The target is a sulfurtransferase from Halalkalibacter akibai.

Target sequence: MPVNGINYFDLESDQLRKEVVLVDVRDYNGATKLPVEGVIHLPFAYIKRHFREIKSKEVVLVVSDPILLNLSVRFLRRKGFHVIGCYRPDHLVIQESEVKQVKA

Starting minibinder: MSKANALNMMRGIERELRYYEAGDPAGDPLKQIRKWEEVAREHARSSDPEVRARARRALERLERVRRLYEGQ

Structure prediction before any mutation:
């Protein structure tokens, strides 16, 4: 299934609405090397048993790569979450042209 | 990394290890345990004494759980 409607955020310059929850789905190794503050850490490897900890329907994902993004968006959307965007901390360049369909 | 973020990460590892102790791992258990050992070792070098203590506790539990899965 194609994944669309995903905005690429730069959390150093972009502001998120207060109701949006930032969910870091990276493994703990990546999260330790490039920390993102203000996140709920739910690595994708075990998200299926912990996703109910996300207390808002609106989420932005912290991801390491497009494959993780695709898997996480598909999972969370099936569970009823509105995934509006992502942040890739290891890519600090603003990617304005990347707001388009993510491969299935 | 903030103190709160580091403590929450150590708590997350121990929370997941309780599933491993019950025989319900996520994915390849030994591969995941080794990844968490690396994370916990990094935090065991933290300048914050509470983070260091929690990381060492996680490492002790990781060792016990690793032996459980290596013995199978």
């Amino acid at each position: 299934m194609p994944v669309n409607g995903i905005n690429y955020f730069d959390l150093e310059s972009d502001q998120l609405r207060k109701e949006v929850v930032l969910v870091d789905v990276r493994d703990y190794n990546g999260a330790t090397k490039l920390p993102v503050e203000g996140v709920i850490h739910l690595p994708f490897a075990y998200i299926k048993r912990h996703f109910r900890e996300i207390k808002s329907k609106e989420v932005v994902l912290v991801v390491s790569d497009p494959i993780l993004l695709n898997l996480s968006v598909r999972f969370l959307r099936r569970k009823g979450f509105h995934v509006i965007g992502c942040y890739r901390p290891d890519h600090l360049v603003i990617q304005e042209s990347e707001v388009k369909q993510v491969k299935a | 990394m903030s103190k709160a973020n580091a403590l929450n990460m150590m708590r997350g590892i121990e929370r997941e290890l309780r599933y491993y102790e019950a025989g319900d791992p996520a994915g390849d258990p030994l591969k995941q345990i080794r990844k968490w050992e690396e994370v916990a070792r990094e935090h065991a070098r933290s300048s914050d004494p509470e983070v260091r203590a929690r990381a060492r506790r996680a490492l002790e539990r990781l060792e016990r759980v690793r032996r459980l899965y290596e013995g199978q």

Every structure and outcome here is a computed prediction, and nothing has been measured.

## Mutant 1: positions 16 and 39

Is E16Q/V39R expected to keep, gain or lose binding against the starting design? It is predicted to lose a great deal, and no reliable complex emerges.

The binder's Glu16 normally packs on the target's Tyr46, forms a salt bridge with Arg49 and hydrogen-bonds to His50. Glutamine lacks the charge for that bridge. Meanwhile, a long, charged arginine replaces Val39 against the target's Tyr28 and Asn29. Either swap could be responsible.

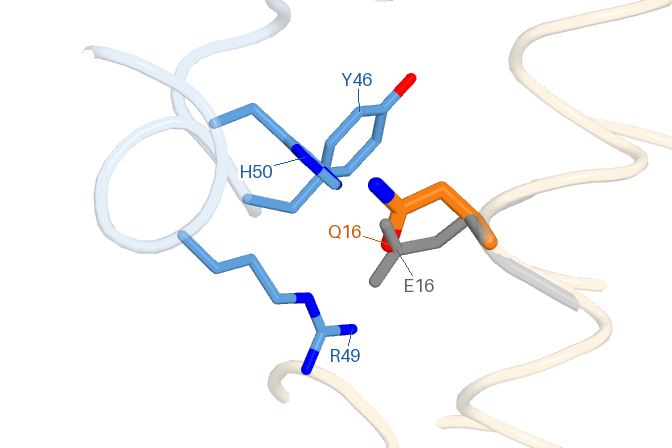
E16Q laid onto the earlier pose by the target's Tyr46, Arg49 and His50, with the old side chain gray, the new one orange and target residues blue. Dashes in these pictures mark polar contacts in a single prediction; the discussion ignores those that don't recur across predictions.

## Mutant 2: positions 16 and 38

Is E16P/E38Q predicted to bind more weakly than the starting design, or more strongly? Much more weakly, the prediction says, with no dependable pose.

The binder's Glu38 only grazes the target's Asn29, so suspicion falls on position 16. Proline cannot make glutamate's salt bridge, and it tends to disrupt a helix like the binder's first.

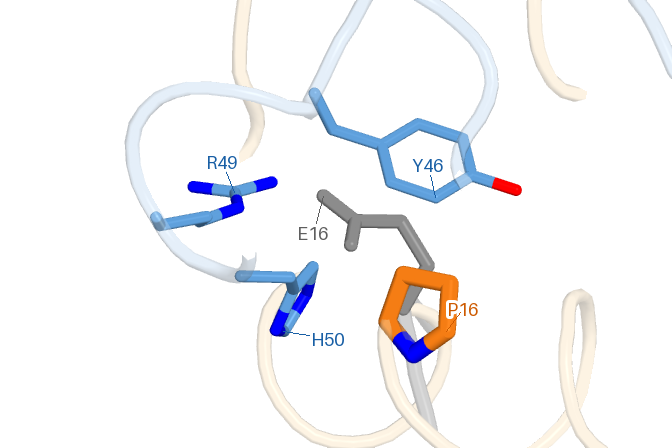
E16P laid onto the earlier pose by the target's Tyr46, Arg49 and His50.

## Mutant 3: positions 39 and 43

True or false: V39T/H43Y is expected to bind less well than the starting design? True, in the prediction.

On the binder's second helix, Tyr43 keeps histidine's hydrogen bond and packing with the target's Thr32. Thr39, however, only brushes the target's Tyr28 and Asn29, where valine packed. Trading a methyl for a hydroxyl may weaken this patch, and new contacts elsewhere do not compensate.

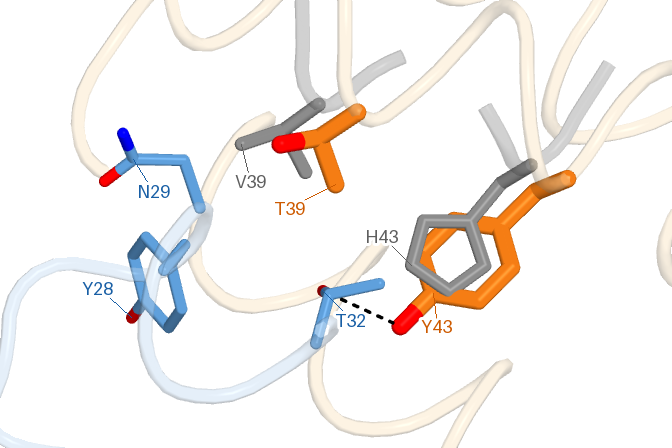
V39T/H43Y with the target's Tyr28, Asn29 and Thr32.

## Mutant 4: positions 26 and 50

Does A26L/E50D improve the fit to the target? Yes, predicted binding improves, and this becomes the best design so far.

In the binder's loop, Ala26 reached only the target's Tyr46. Leucine also packs on Lys48 and Arg49, whose long hydrocarbon stems can suit a nonpolar neighbor. Binder position 50 makes no lasting target contact before or after, so leucine is the likelier contributor. Both swaps carry forward.

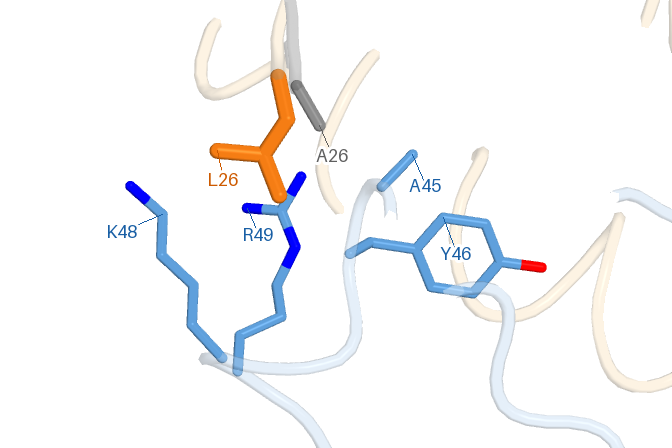
A26L with the target's Ala45, Tyr46, Lys48 and Arg49.

## Mutant 5: positions 15 and 39

Is R15M/V39A expected to keep, gain or lose binding? A heavy loss is predicted, with the binder's placement left uncertain.

The binder's Arg15 packs on the target's His50 and pairs with Glu53, a salt bridge methionine cannot make. Ala39 offers the target's Tyr28 less surface than valine does. Both changes plausibly contribute.

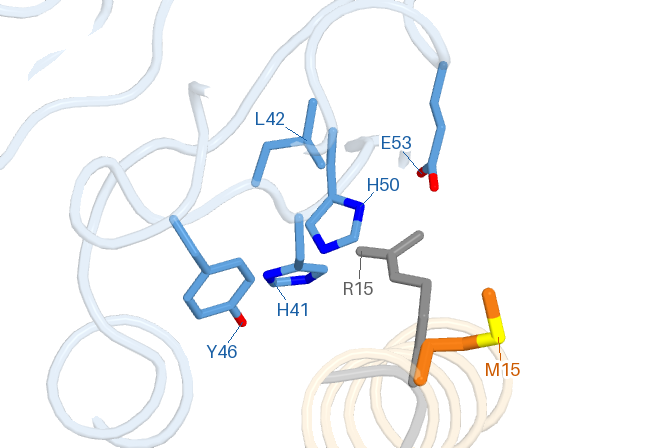
R15M laid onto the earlier pose by the target's His41, Leu42, Tyr46, His50 and Glu53.

## Mutant 6: positions 5, 12 and 13

Would N5V/G12I/I13W be expected to bind more weakly or more strongly than the best design so far? Far more weakly, most likely, as no convincing complex is predicted.

All three swaps sit on the binder's first helix. Valine's side chain cannot reproduce Asn5's hydrogen bonds to the target's His41 and Val36 backbone. The binder's Gly12 and Ile13 both lie by the target's Tyr28, and enlarging them together may crowd it.

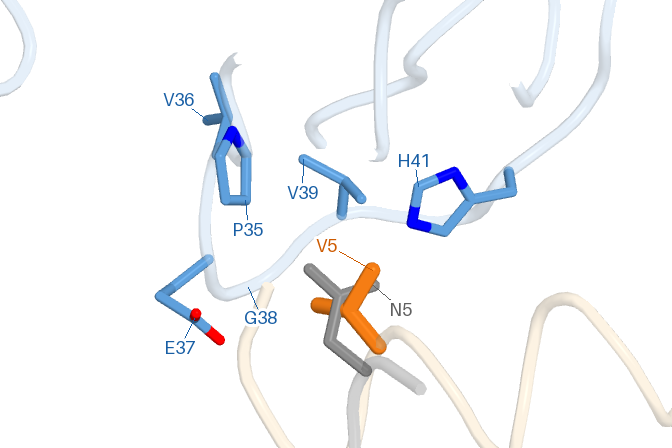
N5V laid onto the earlier pose by the target's Pro35, Val36, Glu37, Gly38, Val39 and His41.

## Mutant 7: positions 25 and 26

True or false: P25K/L26E falls short of the best design so far? True, predicted binding is much poorer and the pose is unresolved.

Glutamate might seem a natural partner for the target's Lys48 and Arg49, but it replaces leucine's nonpolar surface. The binder's Pro25 hardly meets the target, though losing its rigidity may loosen the loop.

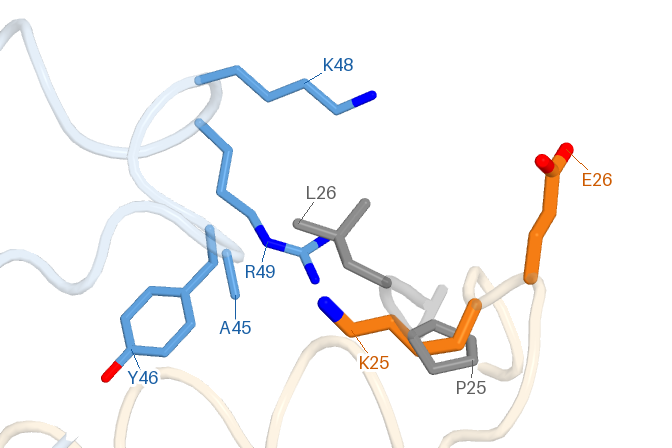
P25K/L26E laid onto the earlier pose by the target's Ala45, Tyr46, Lys48 and Arg49.

## Mutant 8: positions 1 and 26

Does M1Y/L26Q make the binder more complementary to the target? No, predicted binding worsens sharply, leaving no trustworthy pose.

Glutamine puts a polar amide where the binder's Leu26 packed. Tyrosine puts a rigid ring where its flexible Met1 rested on the target's Thr32 and Pro35. Either could spoil the fit.

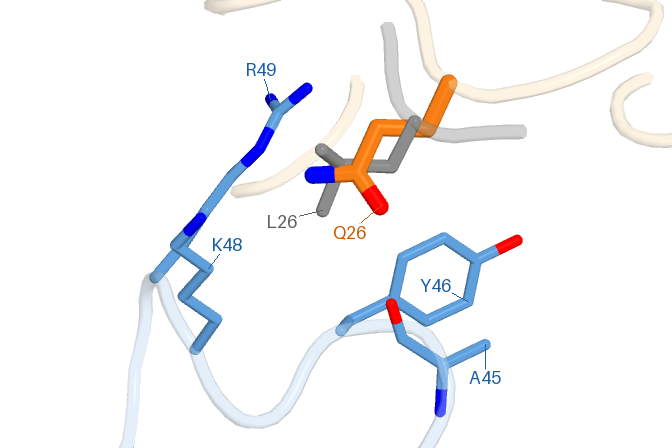
L26Q with the target's Ala45, Tyr46, Lys48 and Arg49.

## Mutant 9: positions 5, 35 and 39

Is N5T/K35M/V39F predicted to keep, gain or lose binding? It is expected to gain, and all three swaps join the best design so far.

The binder's Phe39 packs on the target's Tyr28 and makes a backbone hydrogen bond with Asn29. Met35 trades lysine's salt bridge with the target's Asp27 for packing. Thr5 hydrogen-bonds to the target's Glu37, replacing asparagine's bonds to Val36 and His41. Elsewhere, the binder's Trp36 gains a hydrogen bond to the target's Tyr46. More nonpolar surface around Tyr28 is a plausible explanation, though no swap is isolated.

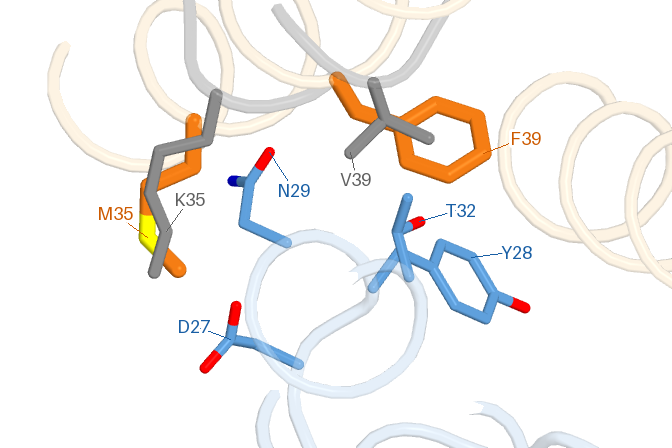
K35M/V39F with the target's Asp27, Tyr28, Asn29 and Thr32.

## Mutant 10: positions 15 and 26

Is R15A/L26E modelled as a weaker or stronger binder than the best design so far? Much weaker, according to the prediction.

Here the binder's Glu26 does form salt bridges with the target's Lys48 and Arg49, but it loses leucine's packing on Tyr46. Ala15 gives up the bridge to the target's Glu53 and scarcely reaches His50. Exposed charge pairs compete with water, which may be why the new ones fail to cover these losses.

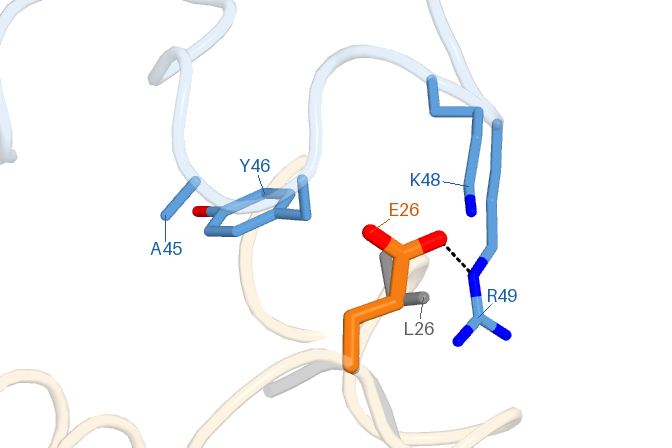
L26E with the target's Ala45, Tyr46, Lys48 and Arg49.

## Mutant 11: positions 1 and 19

True or false: with M1H/Y19L, the binder is no longer expected to hold the target as well? True, a large drop is predicted, with no settled pose.

Histidine is more polar than the binder's Met1, perhaps a poor match for the target's Pro35. Leucine removes the flat ring of Tyr19, a type of surface that suits its partner, the target's Arg49.

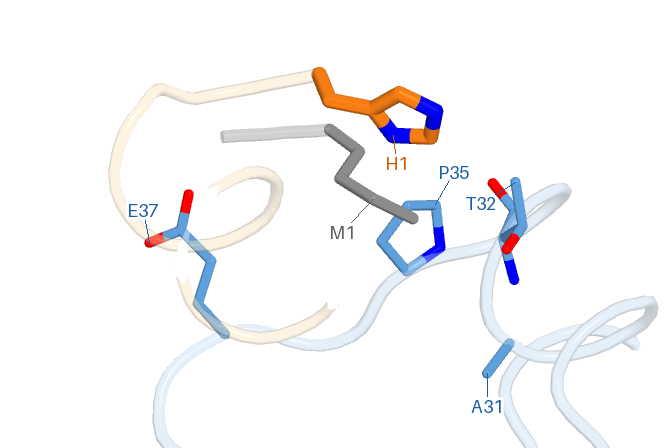
M1H with the target's Ala31, Thr32, Pro35 and Glu37.

## Mutant 12: positions 5, 36 and 43

Does T5R/W36I/H43L improve the interface? No, predicted binding is far worse, and the binder cannot be placed reliably.

The binder's Trp36 and His43 pack on and hydrogen-bond to the target's Tyr46 and Thr32, respectively. Isoleucine and leucine side chains cannot make those bonds. Arg5 could in principle pair with the target's Glu37, but may be too long for threonine's spot.

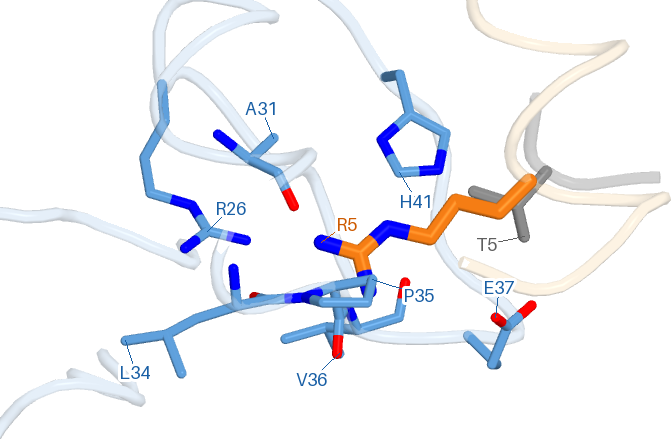
T5R laid onto the earlier pose by the target's Arg26, Ala31, Leu34, Pro35, Val36, Glu37 and His41.

## Mutant 13: positions 38 and 39

Is E38R/F39K expected to keep, gain or lose binding? It is predicted to lose much of it, and no credible complex forms.

Lysine replaces the binder's Phe39 ring with a charged chain beside the target's Tyr28, echoing the earlier mutants with arginine or threonine there. Arg38 also reverses a binder charge next to the target's Asn29, so this mutant alone cannot assign the cause.

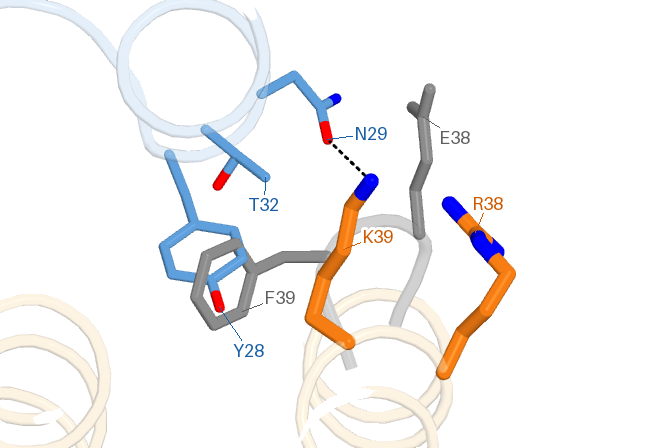
E38R/F39K with the target's Tyr28, Asn29 and Thr32.

## Mutant 14: positions 5 and 9

Is T5A/M9K predicted to bind more weakly or more strongly than the best design so far? Far more weakly, in all likelihood, with the modelled pose in doubt.

Alanine removes the binder's Thr5 hydroxyl, a hydrogen-bond partner for the target's Glu37. Met9 nestles among the target's Tyr28, Ala31 and His41, where lysine's charge would probably be costly to bury.

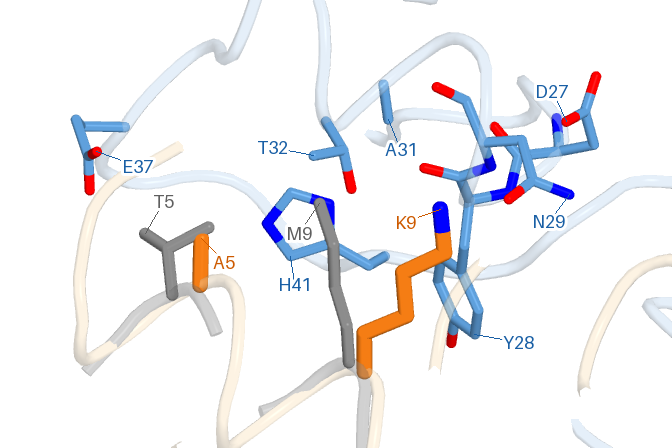
T5A/M9K laid onto the earlier pose by the target's Asp27, Tyr28, Asn29, Ala31, Thr32, Glu37 and His41.

## Mutant 15: positions 2 and 35

True or false: S2K/M35Y is expected to bind less well than the best design so far? True, and by a wide predicted margin, with no clear docking arrangement.

The binder's Ser2 hydrogen-bonds to the target's Glu37 through both backbone and side chain, a close geometry that lysine may not reproduce despite its favorable charge. Tyrosine may also be too bulky where Met35 lies against the target's Asp27.

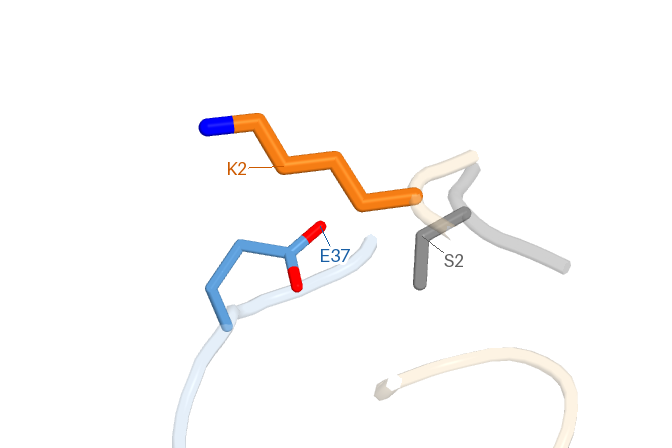
S2K with the target's Glu37.

## Mutant 16: positions 9 and 35

Does M9I/M35N give a closer match to the target? No, predicted binding falls steeply.

The binder's Ile9 still packs on the target's Tyr28 and His41 but misses Ala31. Asn35 keeps the backbone hydrogen bond with the target's Asn29 but stops packing on Asp27, and the binder's His43 loses its bond to the target's Thr32. Methionine's reach may matter at either position.

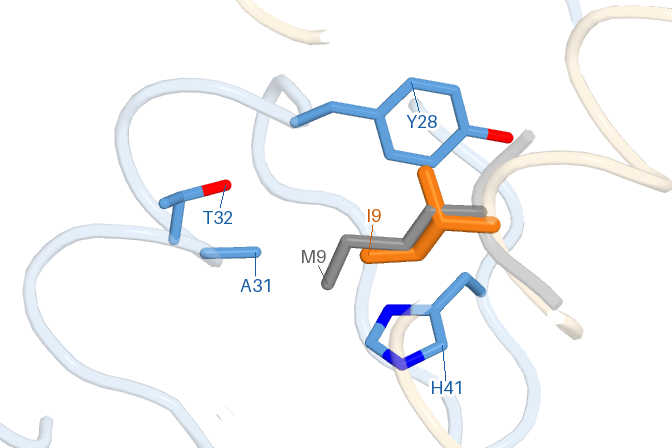
M9I with the target's Tyr28, Ala31, Thr32 and His41.

## Mutant 17: positions 13 and 38

Is I13F/E38R expected to keep, gain or lose binding? A gain is predicted, and both swaps enter the best design so far.

The binder's Phe13 packs on the target's Tyr28, as isoleucine did, and adds a backbone hydrogen bond with it. The binder's Met9 and Met35 also gain contacts with Tyr28. This closer enclosure may outweigh losses that include Arg15's salt bridge to the target's Glu53. Arg38 only skims the target's Asn29, and its presence here suggests that Lys39 was the main problem in E38R/F39K.

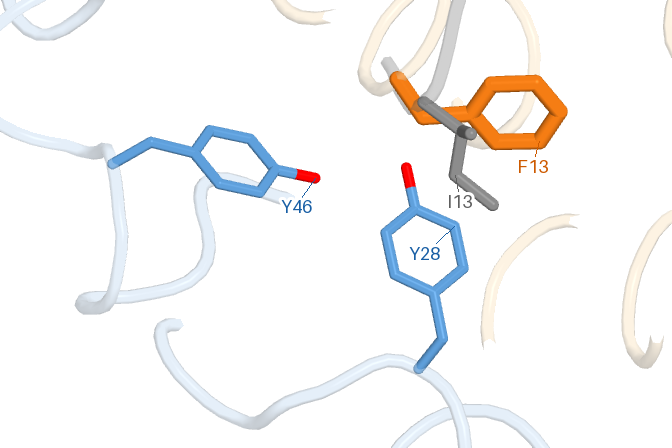
I13F with the target's Tyr28 and Tyr46.

## Mutant 18: positions 9 and 51

Would M9F/V51I be expected to bind more weakly or more strongly than the best design so far? More weakly, the prediction suggests.

The binder's Phe9 keeps methionine's packing on the target's Tyr28 and His41 and also reaches Ala31, Thr32 and Pro35. Yet binder positions 9 and 13 both lose their backbone hydrogen bonds with Tyr28, so the ring may nudge the helix out of place. Position 51 has no stable target contact either way.

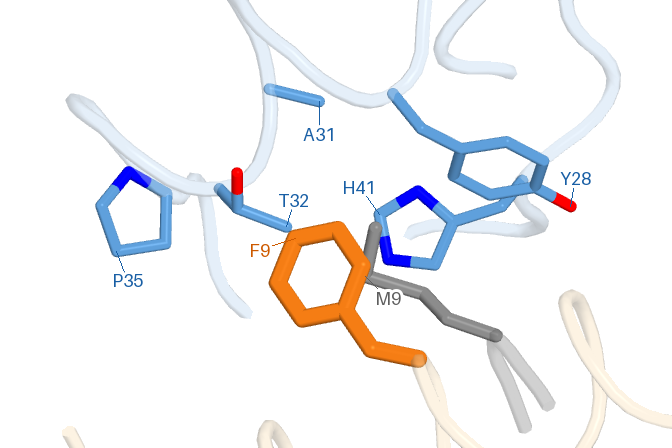
M9F with the target's Tyr28, Ala31, Thr32, Pro35 and His41.

## What this target wants

The best design overall is mutant 17, carrying N5T/I13F/A26L/K35M/E38R/V39F/E50D. It has a confidently modelled interface and is predicted to bind far better than the start.

Final sequence: MSKATALNMMRGFERELRYYEAGDPLGDPLKQIRMWERFAREHARSSDPDVRARARRALERLERVRRLYEGQ

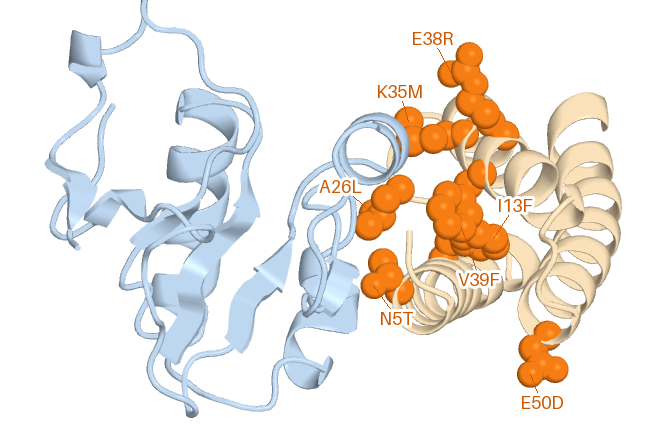
The final complex, with the target pale blue, the binder pale orange and side chains that differ from the start as orange spheres.

The predictions favor enclosing the target's Tyr28 in nonpolar and aromatic binder side chains: flexible methionines at 9 and 35, phenylalanines at 13 and 39, and Trp36, which also hydrogen-bonds to the target's Tyr46. Around the target's Tyr46 and Arg49, they favor the binder's Leu26 and Tyr19 for packing, with Glu16 and Asp24 supplying salt bridges to the arginine. Small hydroxyl side chains, Ser2 and Thr5, suit the target's Glu37. The binder's Met1 and Arg15 also look worth keeping.

The predictions argue against polar or charged replacements at binder positions 26 and 39, against losing the acid at 16, and against lysine, isoleucine or phenylalanine at 9. Since every mutant combines swaps, these preferences are inferences. Across them, well-fitted packing appears more valuable than extra salt bridges or added bulk alone.